# Nanobody variants against a bacterial nucleotidyltransferase domain-containing protein

The target is a nucleotidyltransferase domain-containing protein from bacteria.

Target sequence: MTDGLTPEKRKAIVDTLTANPKVERIVLFGSRAIGTFRTTSDIDIALFGENLTLSDQAALAEAIAELPIAQRVDLLVYHSIENATLREEINQHGVEWFARDKLISG

Starting nanobody (the binder), numbered sequentially: EVQLVESGGGLVQPGGSLTLSCAASGFPVSERLMAWYRQAPGKKRELVAFIQRSGRAYYMDSVKGRFTISRDNAKNSVYLQMNSLRAEDTAVYYCAASRKGKPGGSWGQGTLVTVSS

Predicted starting complex, target first:
Amino acid sequence: MTDGLTPEKRKAIVDTLTANPKVERIVLFGSRAIGTFRTTSDIDIALFGENLTLSDQAALAEAIAELPIAQRVDLLVYHSIENATLREEINQHGVEWFARDKLISG
Amino acid sequence: EVQLVESGGGLVQPGGSLTLSCAASGFPVSERLMAWYRQAPGKKRELVAFIQRSGRAYYMDSVKGRFTISRDNAKNSVYLQMNSLRAEDTAVYYCAASRKGKPGGSWGQGTLVTVSS
Repeated sequence: MTDGLTPEKRKAIVDTLTANPKVERIVLFGSRAIGTFRTTSDIDIALFGENLTLSDQAALAEAIAELPIAQRVDLLVYHSIENATLREEINQHGVEWFARDKLISG
Repeated sequence: EVQLVESGGGLVQPGGSLTLSCAASGFPVSERLMAWYRQAPGKKRELVAFIQRSGRAYYMDSVKGRFTISRDNAKNSVYLQMNSLRAEDTAVYYCAASRKGKPGGSWGQGTLVTVSS
């Protein structure tokens, strides 16, 4: 992995976020996704889930902040992003850390 | 000991502005998620805005473009600038901080905002 994060850190983040079943995908973006990061760079994460609310985002961010991780983790909800350039960055350069197995219901 | 003290509430006419302040002690505001909640009479407390440790801010839909949460690390304070106030913004506003190892947030006694003509 070229994002400067240990597998243990990544797992801790993913486990914390996926405890909320509304989280459908977790995508790393920003400097760590494109390889321009410094050791102290933030960990920028986009959450995908059509039912994620502002309260869900805040609670997940709070849970992540309790982890023993030196870097700051910045969470955003993809469908709430107003900045088209940021949305495109995530779509074009994001690195998927998790996708919930979502079969077509029926 | 963590303390959060809200201030700046008051009576204001529709369309008016107020700035709420939250003075924090016992921890650096830069190390926690900081939030403003509000509770109108007879309603559940609702999250209005929060600012992550990175400084990035997020808002409930009904206040986007009208309210701004900000953080001053040197003064160890958080603010909520409220513009274009409406009657439905009437509530007691609470500052809150994330807390390691403790369920249930810390907040003060709140500050009342009344928007009425």

All structures and effects on binding are a model's plausible estimates, and none is measured.

## CDR3 and target Glu62 and Glu66

The first mutant, p.Arg99Lys, replaces a binder arginine that only grazes target Glu66. Predicted binding is essentially unchanged, and the starting design is retained. Lys99 is similarly peripheral, brushing target Glu62, while binder Arg53 shifts its packing from target Arg72 to Ala65. Position 99 probably contributes little with either basic side chain.

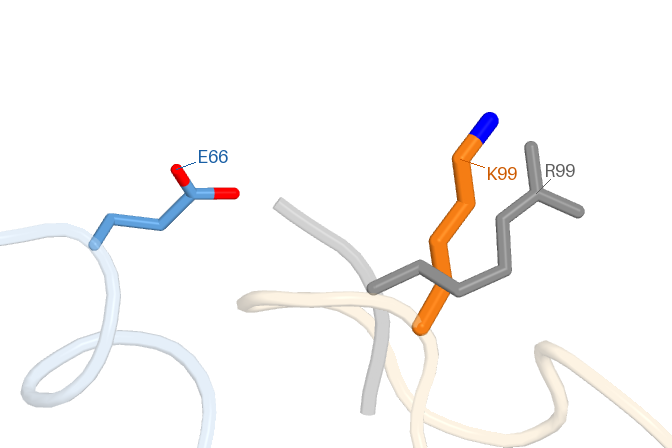
The p.Arg99Lys edit and target Glu66, with the old side chain in gray, the new one in orange and the target in blue. Only one of the repeated predictions is pictured each time, with dashes for its possible hydrogen bonds; the text goes by what most predictions agree on, which may be fewer bonds.

In p.Gly105Lys, a side chain is added where the binder has no stable contact with the target. Predicted binding is improved, and this mutant becomes the best design so far. Lys105 forms a salt bridge with target Glu62, suggesting that a long, positive side chain can reach a charge that glycine cannot use.

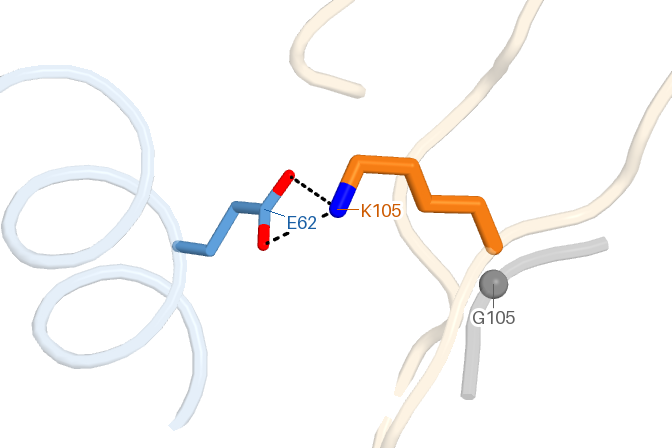
The p.Gly105Lys edit with target Glu62.

## CDR2 and CDR3 along the target helix

Binder Phe50 lies against target Leu54, Gln57 and Ala58, and p.Phe50Trp enlarges its ring. The edit is predicted to impair binding severely. The nanobody can no longer be placed reliably on the target, possibly because the indole is too large to fit against the helix.

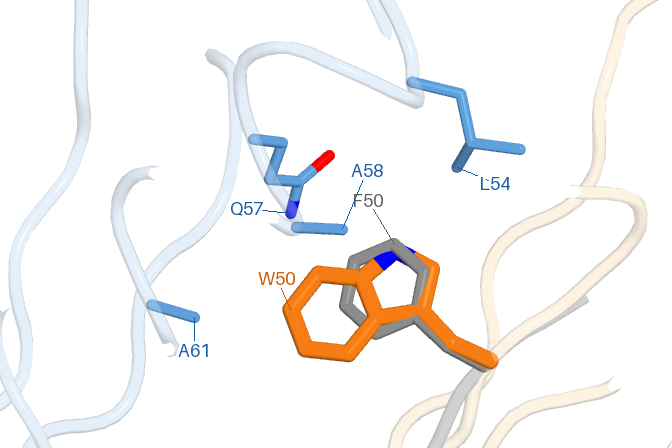
The p.Phe50Trp edit with target Leu54, Gln57, Ala58 and Ala61.

The mutant p.Tyr59Asn/p.Gly101Pro alters a tyrosine that skims target Leu54 and a glycine whose backbone hydrogen-bonds to target Glu66. Predicted binding is greatly reduced. Asn59 remains marginal, and Pro101, which has no amide hydrogen to donate, loses the bond. Binder Leu47 and Phe50 leave target Leu54, although binder Leu33 and Gln52 gain packing on target Ala61, and binder Arg56 on target Leu76. The proline is a plausible cause, but the two edits are not tested separately.

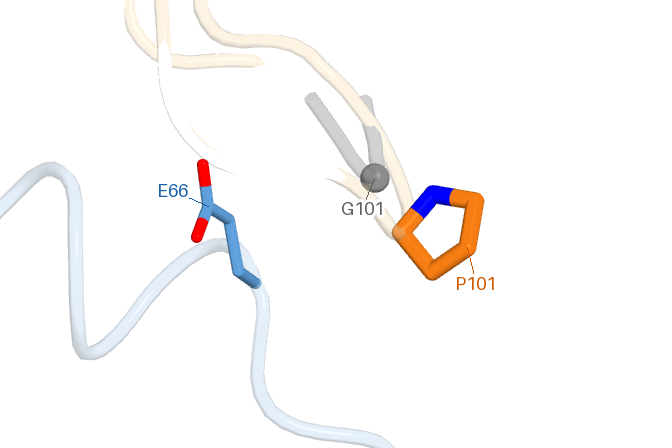
The p.Gly101Pro edit with target Glu66.

With p.Lys105Ala, a methyl group replaces the side chain that pairs with target Glu62. Predicted binding is reduced. Ala105 makes no lasting target contact, so the missing salt bridge is the likely cost.

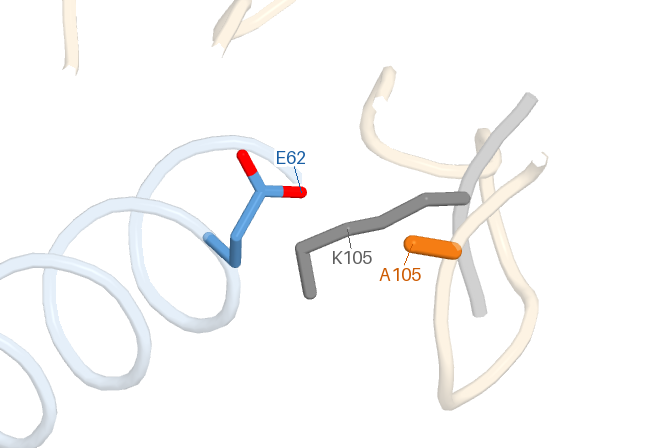
The p.Lys105Ala edit with target Glu62.

The same partner of target Glu62 becomes a small polar residue in p.Lys105Thr. This is predicted to impair binding, and lysine stays. Thr105 does not engage the target steadily, presumably because it has neither the reach nor the charge of lysine.

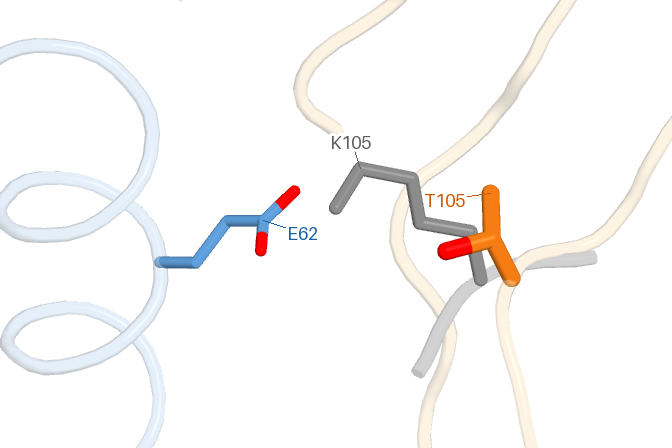
The p.Lys105Thr edit with target Glu62.

## CDR2 at the target strand

Binder Gln52 hydrogen-bonds to target Asp74 and to the backbone of target Leu75, and p.Gln52Leu makes it nonpolar. Predicted binding is sharply reduced. No dependable bound arrangement emerges. Leucine's side chain cannot form either bond, which suggests that the glutamine amide helps to align CDR2 with the strand.

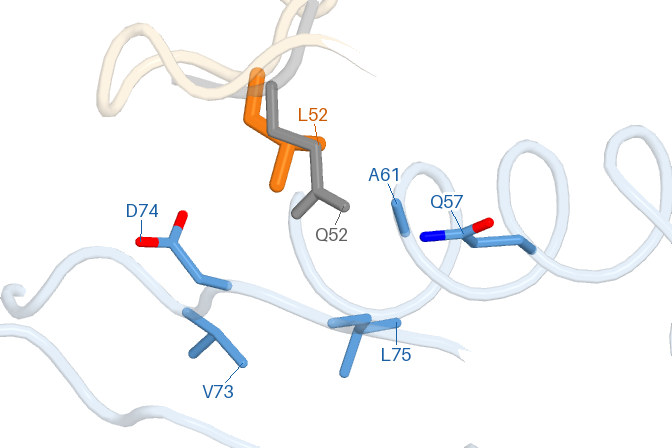
The p.Gln52Leu edit with target Gln57, Ala61, Val73, Asp74 and Leu75.

In p.Arg53Trp/p.Lys105Ser, the edits fall on an arginine whose backbone bonds to target Arg72 and on the lysine paired with target Glu62. Together they are predicted to impair binding. Trp53 rests against target Ala65 and Arg72, Ser105 makes a hydrogen bond to Glu62 in place of the salt bridge, and binder Gly101 loses its bond to target Glu66. The other replacements of Lys105 suggest that the lost charge matters, but the effect of tryptophan alone is unknown.

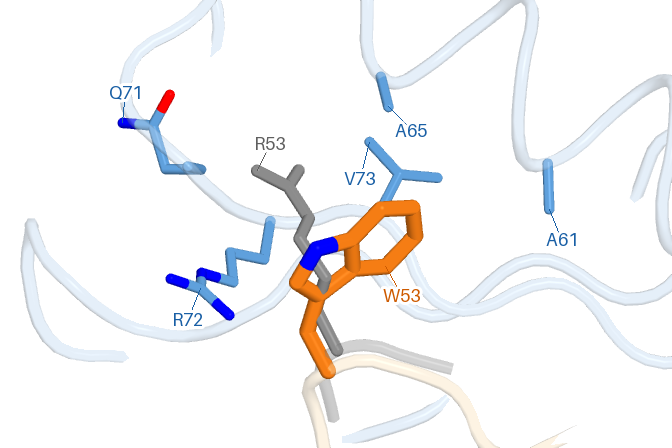
The p.Arg53Trp edit with target Ala61, Ala65, Gln71, Arg72 and Val73.

The mutant p.Ser54Lys lengthens a small residue that sits against target Asp74 and hydrogen-bonds to it. Predicted binding is reduced. Lys54 contacts target Asp42 and Asp74 and forms salt bridges with target Asp42 and Asp44, but the hydrogen bond is gone. The close fit of serine appears to be worth more here than added charge pairing.

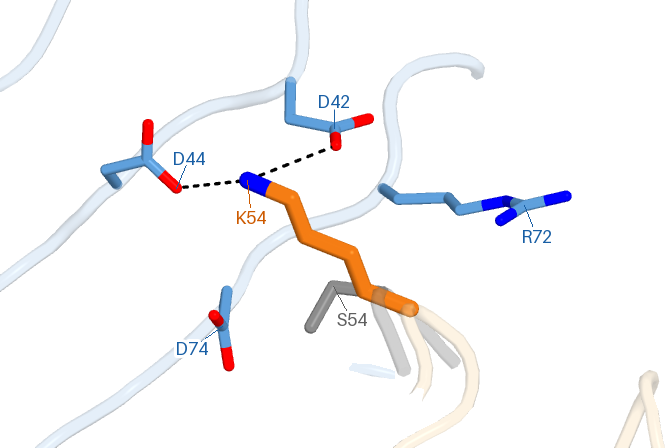
The p.Ser54Lys edit with target Asp42, Asp44, Arg72 and Asp74.

In p.Gln52His, an imidazole replaces the amide that bonds to target Asp74 and the Leu75 backbone. The edit is predicted to impair binding greatly. The position of the nanobody becomes uncertain, as it does with leucine. Polarity alone seems insufficient, and the length and flexibility of glutamine may also be needed.

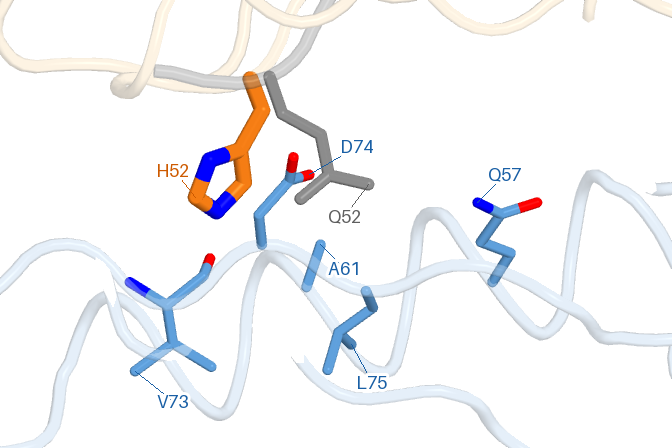
The p.Gln52His edit with target Gln57, Ala61, Val73, Asp74 and Leu75.

## CDR3 and CDR1 at the helix glutamates

Binder Gly101, bonded through its backbone to target Glu66, receives a branched side chain in p.Gly101Ile. Predicted binding is reduced. Ile101 has no persistent target contact, while binder Arg56 gains one with target Phe29. Both isoleucine and proline lose the bond, so the loop may need the small size or backbone freedom of glycine to approach Glu66.

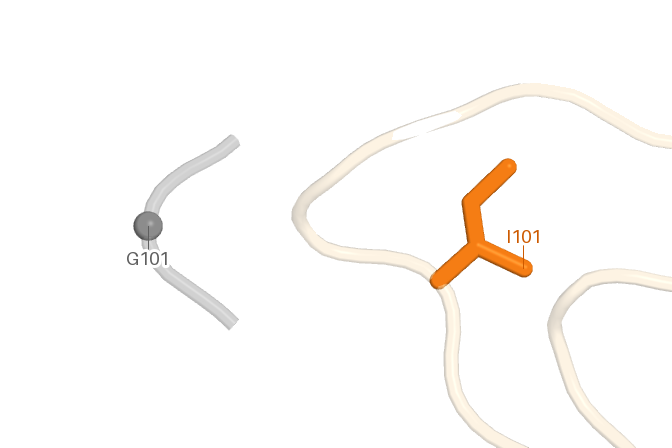
The p.Gly101Ile edit, with the old binder superimposed on the new pose and no target residue near enough to draw.

The edit p.Leu33Arg places a positive charge in CDR1, where leucine leans on target Glu62. Predicted binding is strongly reduced. The model finds no convincing placement for the nanobody. Although a glutamate is nearby, this site probably calls for compact nonpolar packing and cannot house a long, charged side chain.

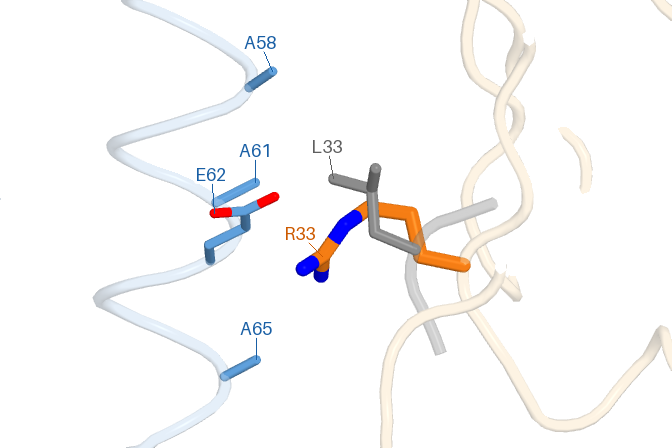
The p.Leu33Arg edit with target Ala58, Ala61, Glu62 and Ala65.

## The CDR2 tip near target Arg72

In p.Arg53Tyr, an aromatic residue replaces the arginine whose backbone bonds to target Arg72. Predicted binding is about unchanged, and the edit is not carried forward. Tyr53 lies against target Arg72 and Val73. Binder Leu33 gains contact with target Ala61, binder Ser54 adds a backbone bond to target Asp74, and binder Arg56 moves its packing from Asp74 to target Leu76. Binder Tyr58, however, loses its hold on target Leu75 and Leu76, so gains and losses may cancel.

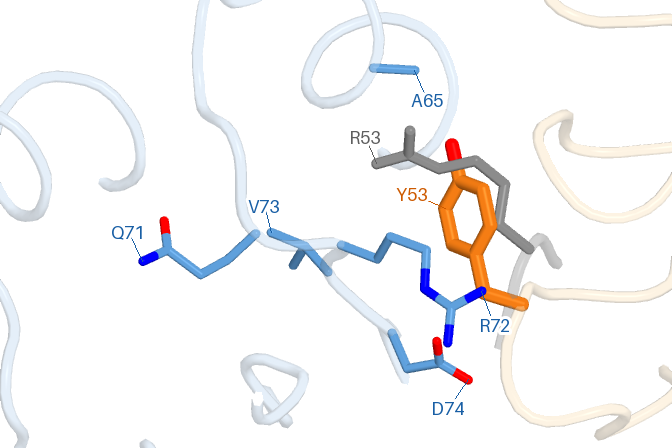
The p.Arg53Tyr edit with target Ala65, Gln71, Arg72, Val73 and Asp74.

The mutant p.Arg53Leu puts a smaller, aliphatic side chain at this same contact with target Arg72. It is predicted to improve binding and becomes the best design so far, carrying both Leu53 and Lys105. Leu53 preserves the backbone bond and nestles against target Ala65 and Arg72, while binder Leu33 and Gln52 gain packing on target Ala61. Leucine seems to add nonpolar contact without the disturbance seen with tyrosine. Removing a positive charge beside Arg72 is unlikely to be the whole explanation, since tyrosine does that too.

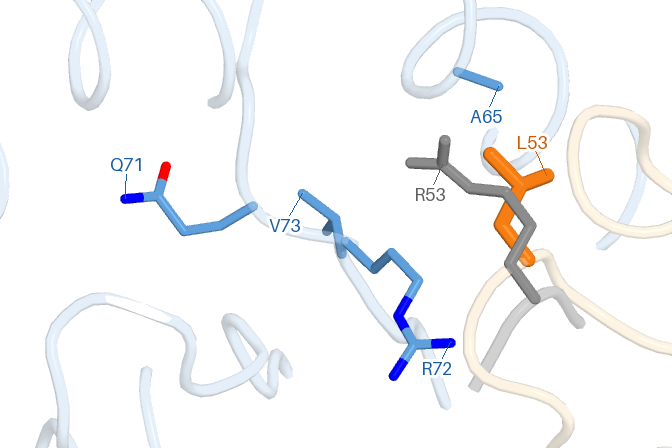
The p.Arg53Leu edit with target Ala65, Gln71, Arg72 and Val73.

## Polar contacts across the helix and strand

In the Leu53 background, p.Lys105Pro replaces the lysine that bridges to target Glu62. Predicted binding is reduced. Like alanine and threonine, proline makes no stable target contact here, so loss of the charge pair may explain the result without any special effect on the backbone.

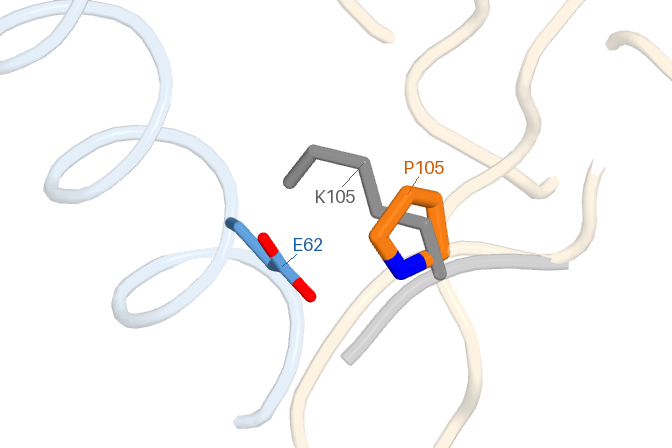
The p.Lys105Pro edit with target Glu62.

Binder Ser54, which rests against target Asp74, becomes acidic in p.Ser54Asp. This edit is predicted to impair binding severely. Asp54 touches target Arg72 and Asp74, but its charge lies close to those of target Asp42 and Asp74, and binder Gln52 loses contact with target Ala61. Repulsion probably adds to the cost of replacing serine, consistent with a larger penalty than that for lysine.

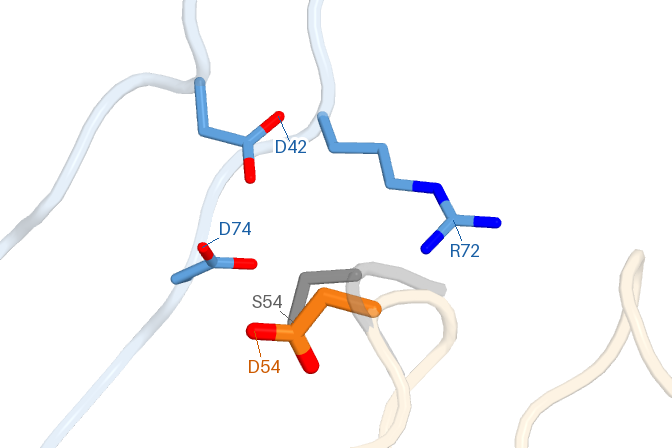
The p.Ser54Asp edit with target Asp42, Arg72 and Asp74.

The edit p.Gln52Leu is now made alongside Leu53, in a design where the glutamine contacts target Ala61 and bonds to the target Leu75 backbone. Predicted binding is again greatly reduced. No reliable complex is obtained, suggesting that the neighboring leucine's packing cannot make up for the missing amide.

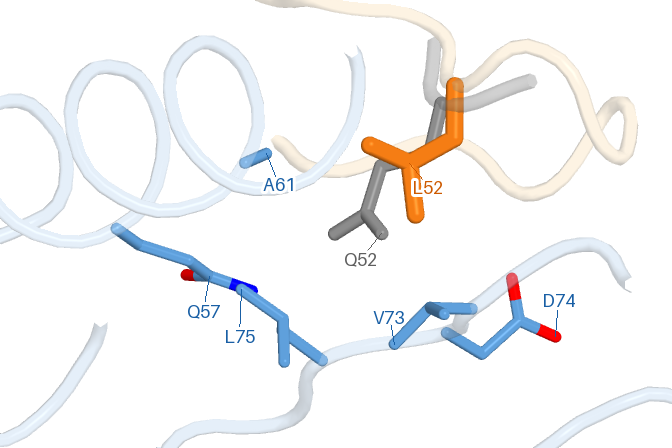
The p.Gln52Leu edit with target Gln57, Ala61, Val73, Asp74 and Leu75.

The mutant p.Ser54Leu/p.Arg56Tyr changes two residues that lie against target Asp74, the arginine also forming a salt bridge with it. Predicted binding is reduced by a wide margin. Leu54 contacts target Asp42, Arg72 and Asp74, and Tyr56 still touches Asp74, but the salt bridge is lost, as is the bond from binder Tyr58 to the target Leu75 backbone. Covering a carboxylate while removing its countercharge is likely unfavorable, though the share of each edit is unresolved.

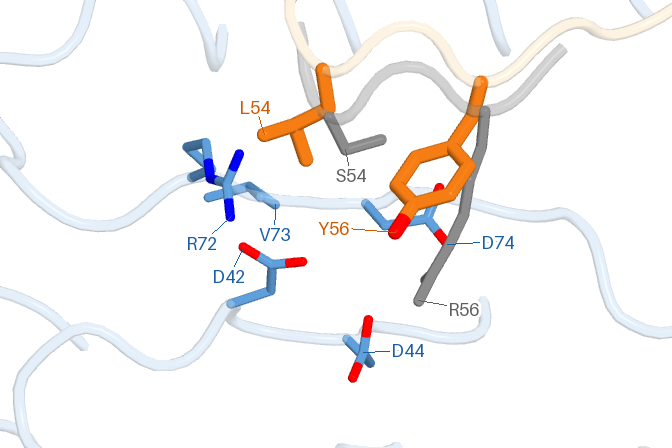
The p.Ser54Leu/p.Arg56Tyr edits with target Asp42, Asp44, Arg72, Val73 and Asp74.

In p.Tyr58Ser/p.Ser98Lys, one edit replaces a tyrosine that lies against target Gln57 and Leu76 and hydrogen-bonds to target Asp74 and the Leu75 backbone. The other replaces a serine that touches target Glu62. Predicted binding is improved, and both edits join the best design so far. Ser58 hydrogen-bonds to target Gln57, and Lys98 keeps the Glu62 contact while adding a salt bridge to target Glu66. Binder Gln52 and Arg56 gain packing on target Leu75 and Leu76, respectively. The new charge pair and repacking may outweigh the lost tyrosine contacts, but neither edit can be credited alone.

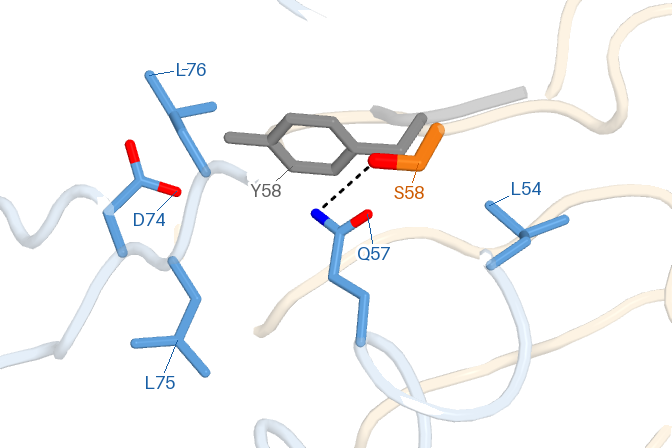
The p.Tyr58Ser edit with target Leu54, Gln57, Asp74, Leu75 and Leu76.

## The whole interface

The best design overall is p.Arg53Leu/p.Tyr58Ser/p.Ser98Lys/p.Gly105Lys. Its predicted binding is greatly improved over that of the starting nanobody, and its interface is modelled with confidence.

Final sequence: EVQLVESGGGLVQPGGSLTLSCAASGFPVSERLMAWYRQAPGKKRELVAFIQLSGRASYMDSVKGRFTISRDNAKNSVYLQMNSLRAEDTAVYYCAAKRKGKPGKSWGQGTLVTVSS

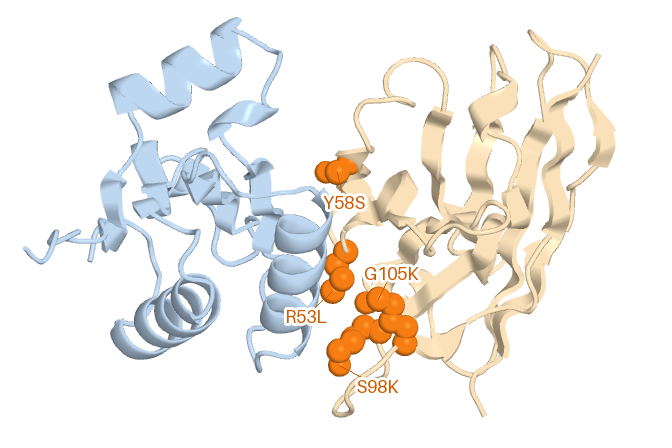
The final complex, with the target in pale blue, the binder in pale orange and side chains that differ from the start as orange spheres.

Along the target helix, the predictions favor nonpolar side chains of the appropriate size. Binder Leu47 and Phe50 cover target Leu54, with Phe50 extending to Gln57 and Ala58. Binder Leu33 meets target Ala58, Ala61 and Glu62, and binder Leu53 meets target Ala65. The helix glutamates favor long, positive partners from CDR3: Lys105 for target Glu62 and, on evidence shared with Ser58, Lys98 for target Glu66. Glycine at binder position 101 allows a backbone bond to Glu66.

At the target strand, the predictions favor closely fitted polar groups: binder Gln52 for the target Leu75 backbone, and the small hydroxyl of binder Ser54 and the charge of binder Arg56 for target Asp74, although Arg56 is never edited alone. They disfavor tryptophan at binder position 50, arginine at 33, leucine or histidine at 52, bulky or acidic residues at 54, replacement of Gly101 and loss of the charge at 105. A nearby acidic residue is not enough to justify a positive side chain, which is predicted to help only where it leaves the existing fit intact.